Editing a minibinder against a cyanobacterial transcriptional regulator

The target was a helix-turn-helix transcriptional regulator from Cyanobacteriota.

Target sequence: MNTQAIQFNGVLLQGVVEGLMDGVLILNAQGELVHSNCYGRLLCAQLAVDKSKSNLVPKEIRRVCQAVLDSCELYPNQPIVIESEIITEPSTSFRIRAVKLTLDSFENPCILVTLENHDQYAESFAIAEVNKYDLTPREADVWLLRRADYSYQEIADELRITLNTVKKHLKNIYAKIKFYQLKQEFLEAN

Starting binder: SPSSRERRDLISYLKLVAKHVKEFIRIFIKRVEKNGGKVSIESILNFIKYIAIYLKESIKIYIELQ

Modelled complex:
Amino acid sequence: MNTQAIQFNGVLLQGVVEGLMDGVLILNAQGELVHSNCYGRLLCAQLAVDKSKSNLVPKEIRRVCQAVLDSCELYPNQPIVIESEIITEPSTSFRIRAVKLTLDSFENPCILVTLENHDQYAESFAIAEVNKYDLTPREADVWLLRRADYSYQEIADELRITLNTVKKHLKNIYAKIKFYQLKQEFLEAN
Amino acid sequence: SPSSRERRDLISYLKLVAKHVKEFIRIFIKRVEKNGGKVSIESILNFIKYIAIYLKESIKIYIELQ
């Protein structure tokens, strides 16, 4: 019982980490992997240069972690978050965020790293919204770019349509979103 | 012509809004049927409230994106 209670905090932390949509890594000060979630392990495998080196953290992630450690020595009382981006393959990018993590039971700091597949995450989320809101194919094209923070003019340029046509699609999209929202609220209240 | 396009766009948008209002009505009627035709005045007023909110928001969307 007490041995399982001591392990409970570790199991709870792992459960939270496994529930995240992002890849999660925890590194020690030497750059060695201490913990990871399933998505984090998958992303490291995708980024690996040499697959025969099975437990190496990618160089780009190690650089961000070293930057965190260096910044913490310069500014020891500030919570410093370092962000970077890795572009792999023509259409794939990952946002890396790293922050110092101090655990009660550890003498040395650890580094929490989150990995977000920026293009695939946004596209997968937007595809679910296309089905949910019953968007037409052209509305879906507009919505994907809008979810990626493209301006109306940037959307028009990308899709080779007029600004007025972008606005037409956005009116329909927002009406469909509002309808879905109110429909769900009505159904839940009754 | 450009003014013709603007009128066509408005009519198309209003048809979408009308389609959504019809769907709200269909959902409400189906709920009444599931309850054996029993409906309270409070349920009717609440349903009308949701339609009114949607109409207000749909007009707001059109004006803001004009």
């Amino acid at each position: 019982m007490n041995t399982q209670a001591i392990q409970f905090n570790g199991v709870l932390l792992q459960g939270v980490v496994e529930g995240l949509m992002d890849g999660v890594l925890i590194l020690n000060a030497q750059g060695e992997l201490v913990h990871s979630n399933c998505y984090g392990r998958l992303l490291c495998a995708q980024l690996a240069v040499d697959k025969s080196k099975s437990n190496l953290v990618p160089k780009e992630i190690r650089r961000v972690c070293q930057a965190v450690l260096d910044s913490c020595e310069l500014y020891p009382n500030q919570p410093i978050v370092i962000e970077s981006e890795i572009i792999t393959e023509p259409s794939t990018s990952f946002r890396i965020r790293a922050v110092k993590l101090t655990l009660d039971s550890f003498e040395n700091p650890c580094i929490l790293v989150t990995l977000e597949n920026h293009d695939q995450y946004a596209e997968s989320f937007a595809i679910a919204e296309v089905n949910k809101y019953d968007l037409t194919p052209r509305e879906a094209d507009v919505w994907l770019l809008r979810r990626a923070d493209y301006s109306y003019q940037e959307i028009a340029d990308e899709l080779r349509i007029t600004l007025n046509t972008v606005k037409k699609h956005l009116k329909n999209i927002y009406a469909k979103i509002k309808f879905y929202q109110l429909k769900q609220e009505f159904l839940e209240a009754n | 012509s450009p003014s013709s396009r603007e009128r066509r766009d408005l009519i198309s948008y209003l048809k979408l809004v009308a389609k959504h209002v019809k769907e709200f009505i269909r959902i409400f009627i189906k709920r009444v049927e599931k309850n054996g035709g029993k409906v309270s005045i409070e349920s009717i007023l609440n349903f009308i409230k949701y339609i009114a909110i949607y109409l207000k928001e749909s007009i707001k969307i059109y004006i803001e994106l004009q």

All structures and outcomes here were computed rather than measured, so real binding may differ.

1. We began with Lys19 to Glu, Phe24 to Leu and Lys30 to Glu in the binder's first helix. Lys19 had grazed the target's Asp134, Phe24 had rested on its Phe179, Leu182 and Lys183, and Lys30 had no lasting partner. The round was predicted to be neutral and was not kept. Neither glutamate engaged the target. Leu24 gave up Leu182 but held the others, suggesting that a smaller hydrophobic residue could serve.

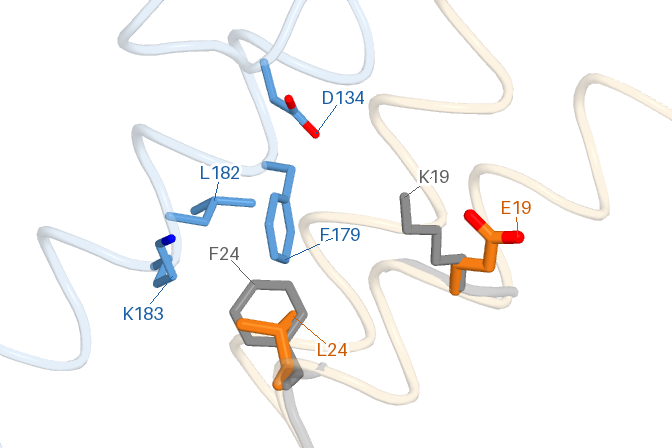
Phe24 to Leu and Lys19 to Glu near target Asp134, Phe179, Leu182 and Lys183, with old side chains gray, new ones orange and target residues blue. Throughout, dashed lines are the polar contacts of just the one model drawn; a bond that most other predictions lack is treated as absent in the text.

2. Next came Leu16 to Phe, Tyr50 to Phe and Ile61 to Leu. On the target, Leu16 had touched Asn172 and Lys176; Tyr50, from the second helix, had covered Leu182, Glu185 and Phe186; and Ile61 had met Lys171 and Tyr174. These edits were predicted to be strongly deleterious. No reliable binding arrangement emerged, leaving the cause unclear.

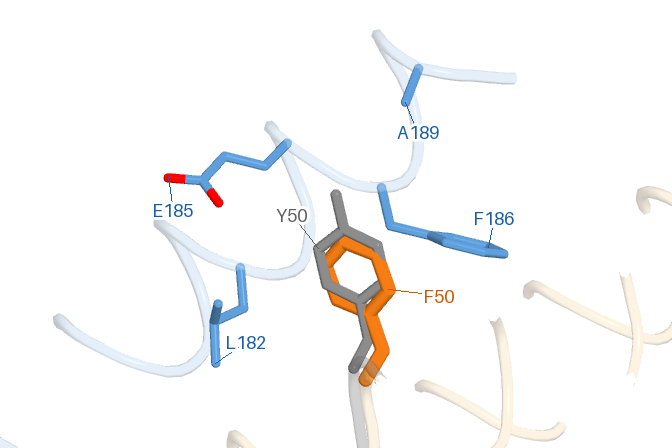
Tyr50 to Phe, overlaid on the earlier pose, with target Leu182, Glu185 and Phe186.

3. Arg8 to Glu and Ser43 to Glu changed a position on each helix, neither in steady contact with the target. The pair was predicted to be strongly beneficial and gave us a new working design. The glutamates also stayed clear, so contacts did not explain the gain. Perhaps a less positive binder suited the target's lysine-rich face.

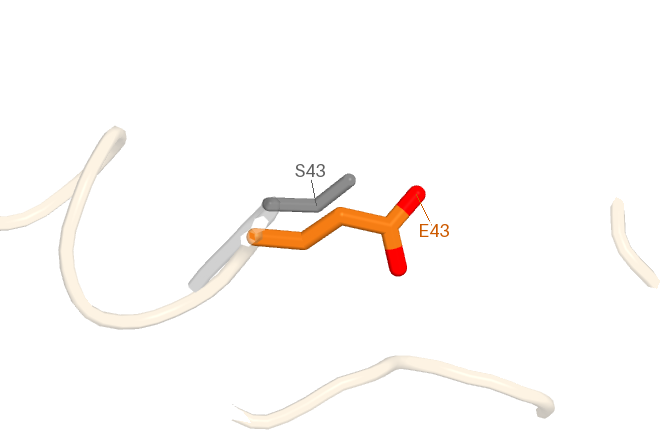
Ser43 to Glu, with no target residue near enough to show.

4. Glu23 to Asp and Ile61 to Val shortened side chains that had lain against the target's Phe179 and its Lys171 and Tyr174, respectively. The effect was predicted to be neutral, and the working design stood. Both replacements kept their partners, apparently because they preserved the original chemistry and enough reach.

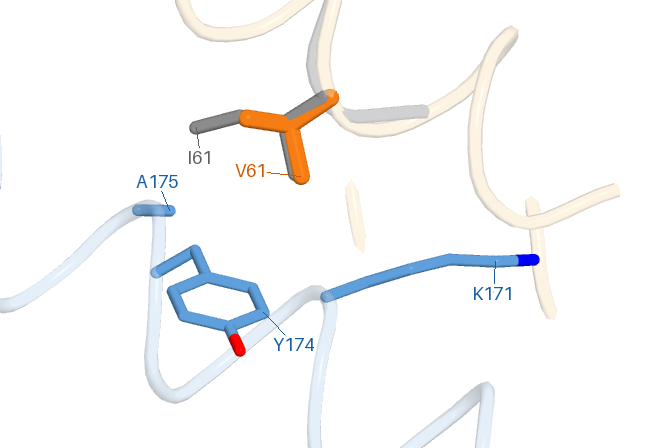
Ile61 to Val beside target Lys171 and Tyr174.

5. Leu16 to Glu and Tyr50 to Arg put charges where the binder had touched the target's Asn172 and Lys176, and its Leu182, Glu185 and Phe186. This was predicted to be strongly deleterious. Glu16 only brushed its neighbours, and Arg50 lost Glu185. Despite opposite charges nearby, neither formed a salt bridge, so close packing probably mattered more here.

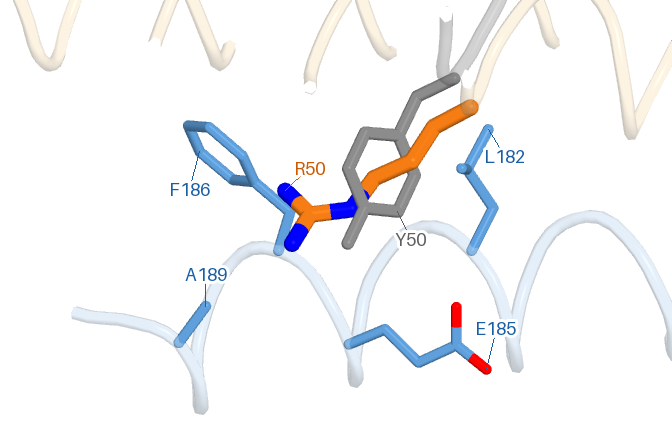
Tyr50 to Arg beside target Leu182, Glu185 and Phe186.

6. We then saw Arg5 to Glu, Phe47 to Leu and Lys56 to Arg. Of the old residues, only Phe47 had a steady partner, the target's Phe186. Predicted to be beneficial, all three entered the working design. Leu47 kept that contact, and the binder's Phe24 and Phe28 now reached Phe186 too. Leucine may have made room, although the charge change could also have helped.

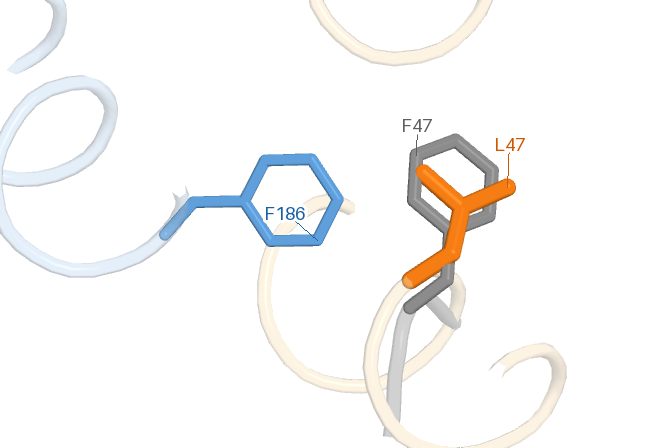
Phe47 to Leu beside target Phe186.

7. Tyr13 to Phe removed a hydroxyl from a ring lying on the target's Lys171 and Ala175, while Leu47 to Thr shrank a neighbour of its Phe186. The combination was predicted to be neutral and was set aside. Both positions held their contacts, though the binder's Phe28 slipped off Phe186. The hydroxyl at 13 seemed dispensable, and position 47 tolerant.

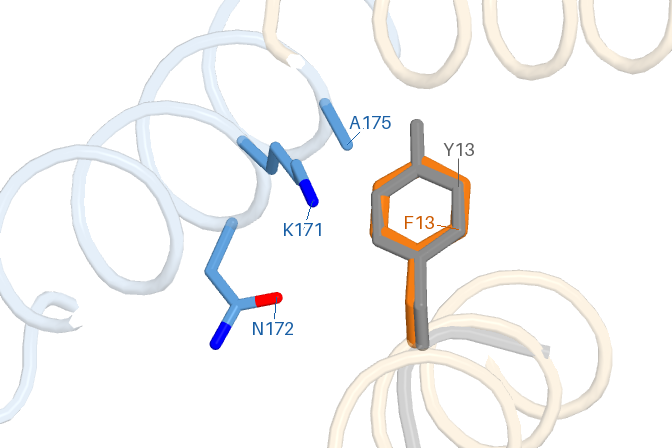
Tyr13 to Phe beside target Lys171 and Ala175.

8. Phe24 to Lys and Tyr50 to Leu replaced rings that shared the target's Leu182 and Phe186. Phe24 had also met its Phe179 and Lys183, and Tyr50 its Glu185. The result was predicted to be strongly deleterious, and the complex could not be modelled with confidence. Burying lysine in that hydrophobic patch was plausibly costly, but the edits could not be separated.

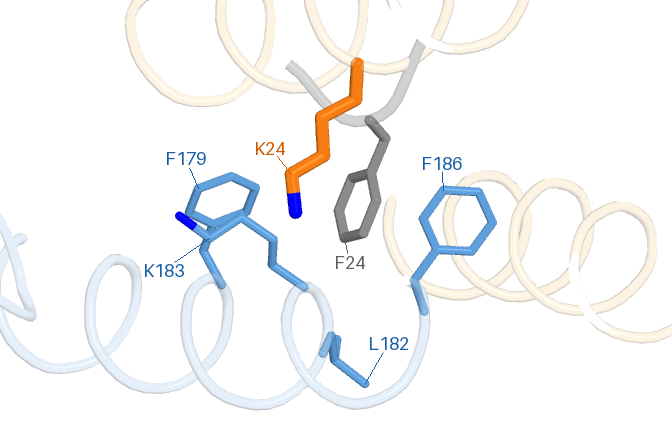
Phe24 to Lys, overlaid on the earlier pose, with target Phe179, Leu182, Lys183 and Phe186.

9. Asn46 to Thr, Tyr50 to Leu and Tyr54 to Ile all fell on the second helix. Asn46 had skimmed the target's Phe186 and Ala189, Tyr50 had spanned its Leu182, Glu185 and Phe186, and Tyr54 had covered its Phe179 and Leu182. The set was predicted to be strongly deleterious. Thr46 only grazed Phe186, Leu50 lost Glu185, and Ile54 lost Leu182. The binder's Glu23 gained a salt bridge to target Lys183, but both it and Phe24 left Phe179. The shorter side chains probably could not fill in for the rings.

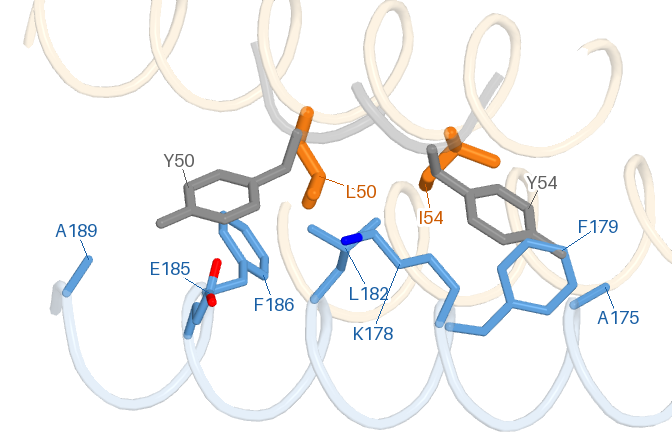
Tyr50 to Leu and Tyr54 to Ile near target Phe179, Leu182, Glu185 and Phe186.

10. Tyr50 to Met came with Tyr62 to Gln. The first tyrosine had lain across the target's Leu182, Glu185 and Phe186, the second against its Lys171. Together the edits were predicted to be deleterious. Gln62 added a hydrogen bond to Lys171, but Met50 retained only Phe186, and that lost coverage likely outweighed the bond.

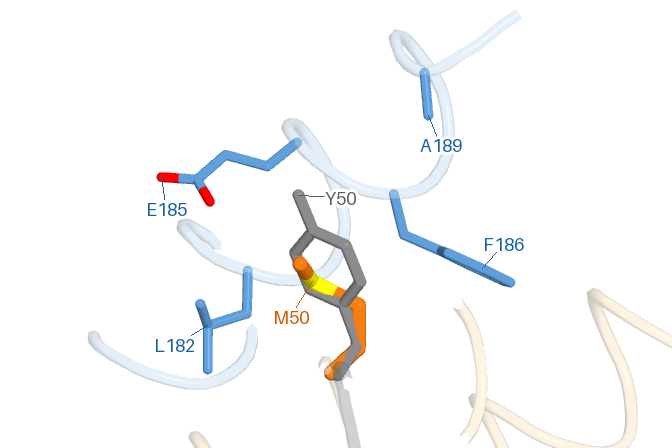
Tyr50 to Met beside target Leu182, Glu185 and Phe186.

11. Leu16 to Val shortened the residue against the target's Asn172 and Lys176, and Glu23 to Lys reversed a charge beside its Phe179. This round was predicted to be deleterious. Val16 scarcely reached its partners, and the binder's Phe24 left target Phe186. Lys23 still touched Phe179, though its charge may have been unwelcome among the target's lysines.

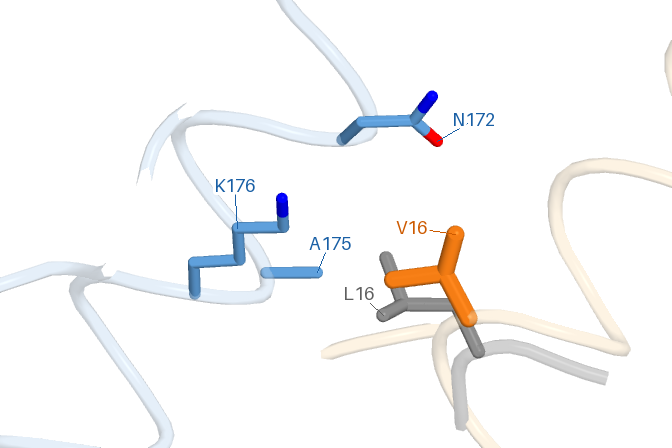
Leu16 to Val beside target Asn172 and Lys176.

12. Tyr50 to Phe returned, at the site on the target's Leu182, Glu185 and Phe186, now with Leu65 to Lys. Leu65 had nestled among target Tyr152, Leu170, Lys171 and Tyr174. The pairing was predicted to be deleterious. Phe50 preserved the tyrosine's contacts, whereas Lys65 merely brushed Lys171. Emptying that largely hydrophobic niche was the likelier cause, though the missing hydroxyl could have mattered.

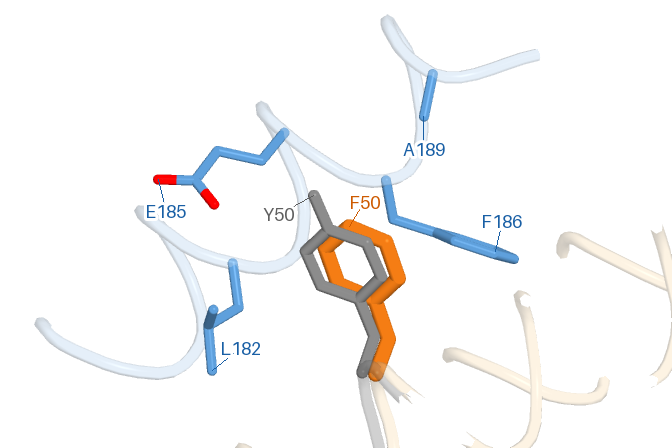
Tyr50 to Phe beside target Leu182, Glu185 and Phe186.

13. Phe28 to Leu altered a contact with the target's Phe186, and Ile61 to Met one with its Lys171 and Tyr174. These were predicted to be deleterious. Leu28 no longer held the target, and Met61 kept only Tyr174. Since valine had been tolerated, position 61 may have preferred a side chain branched near the backbone.

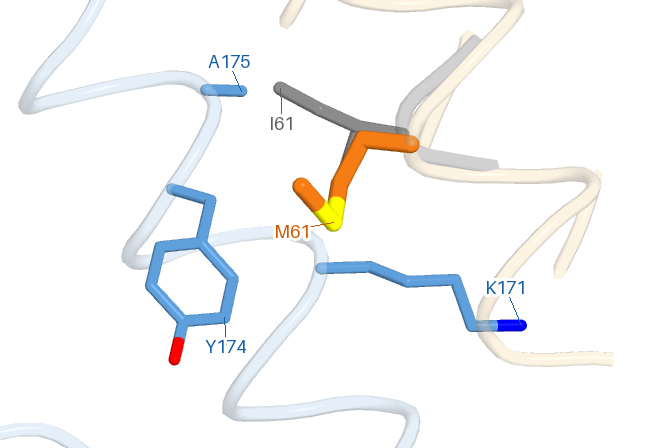
Ile61 to Met beside target Lys171 and Tyr174.

14. Tyr54 to Met and Glu57 to Arg changed residues that had touched the target's Phe179 and Leu182, and its Lys178, respectively. The prediction was strongly deleterious. Met54 lost Phe179, Arg57 traded Lys178 for Leu182, and the binder's Phe28 and Leu47 both left target Phe186. Losing the ring and placing a positive charge near lysine may each have contributed.

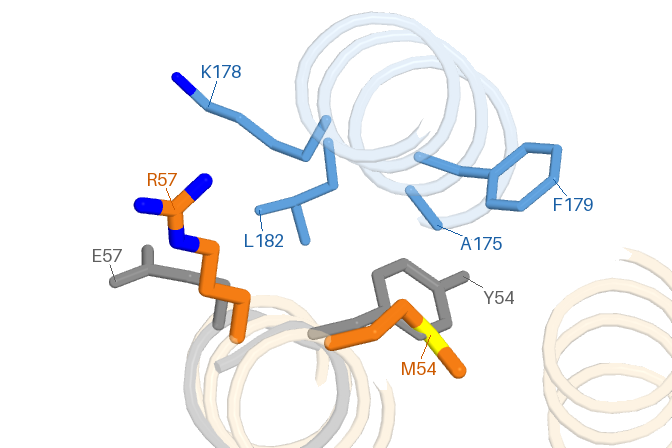
Tyr54 to Met and Glu57 to Arg near target Lys178, Phe179 and Leu182.

15. Lys22 to Glu changed a residue without a steady partner, and Ile53 to Leu one resting on the target's Leu182. The edits were predicted to be beneficial, and both joined the working design. Glu22 stayed unengaged and Leu53 only grazed Leu182, so the contacts offered no explanation. Reduced positive charge, or leucine's greater liking for helices, might have helped.

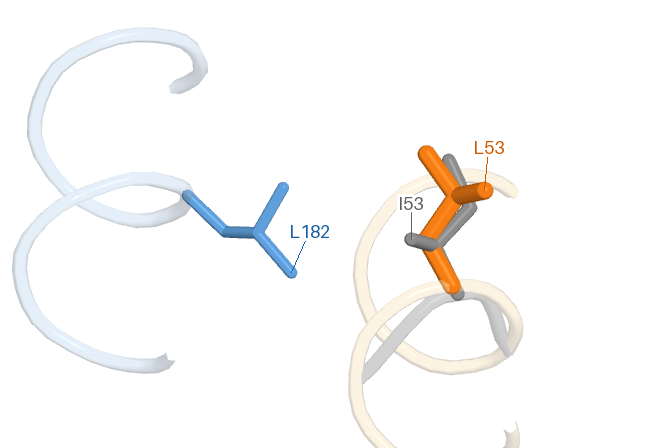
Ile53 to Leu beside target Leu182.

16. Asp9 to Ser, Leu47 to Tyr and Tyr50 to His came together. Asp9 had formed a salt bridge with the target's Lys168, Leu47 had touched its Phe186, and Tyr50 its Leu182, Glu185 and Phe186. The trio was predicted to be deleterious. Tyr47 kept Phe186, but Ser9 lost the bridge and His50 lost Glu185, either of which could have accounted for the decline.

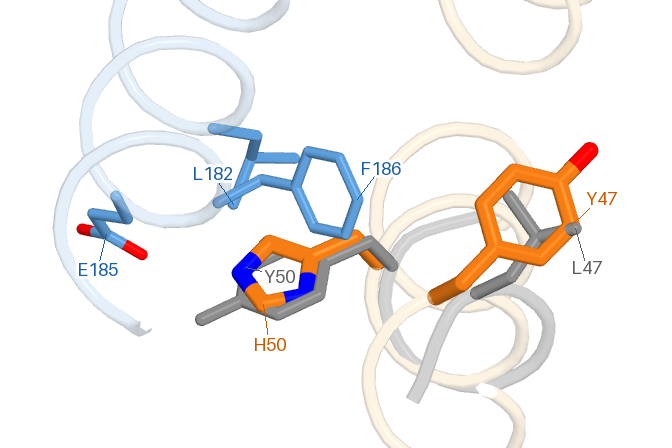
Tyr50 to His and Leu47 to Tyr near target Leu182, Glu185 and Phe186.

The best design came from round 15 and was predicted to be far better than the start. It carried Arg5 to Glu, Arg8 to Glu, Lys22 to Glu, Ser43 to Glu, Phe47 to Leu, Ile53 to Leu and Lys56 to Arg.

Final binder: SPSSEEREDLISYLKLVAKHVEEFIRIFIKRVEKNGGKVSIEEILNLIKYIALYLRESIKIYIELQ

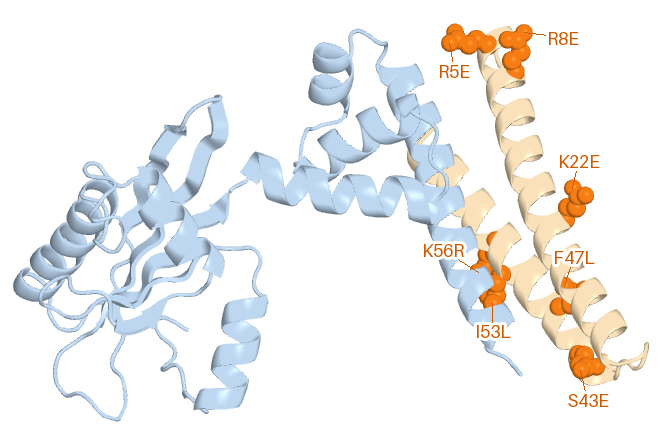
The final complex, with the target pale blue, the binder pale orange and side chains changed from the start as orange spheres.

So what did this target want? The predictions favored hydrophobic cover for its Phe179, Leu182 and Phe186, supplied by the binder's Phe24, Phe28, Leu47, Tyr50 and Tyr54. Positions 24 and 47 tolerated smaller residues. Every round that replaced Tyr50, Tyr54 or Leu16 was deleterious, though always with other edits present.

Farther along the interface, the predictions favored an aromatic ring at binder position 13, leucine at 16, isoleucine or valine at 61, and leucine at 65 against target Tyr152, Leu170 and Tyr174. They also favored acidic residues at 9 and 57, facing target Lys168 and Lys178.

Every beneficial round added glutamate away from the interface, although the additions in round 1 brought no net gain. The predictions thus leaned toward a less positive binder surface, and away from charges at the packed positions 16, 24, 50 and 65 or the loss of either central tyrosine.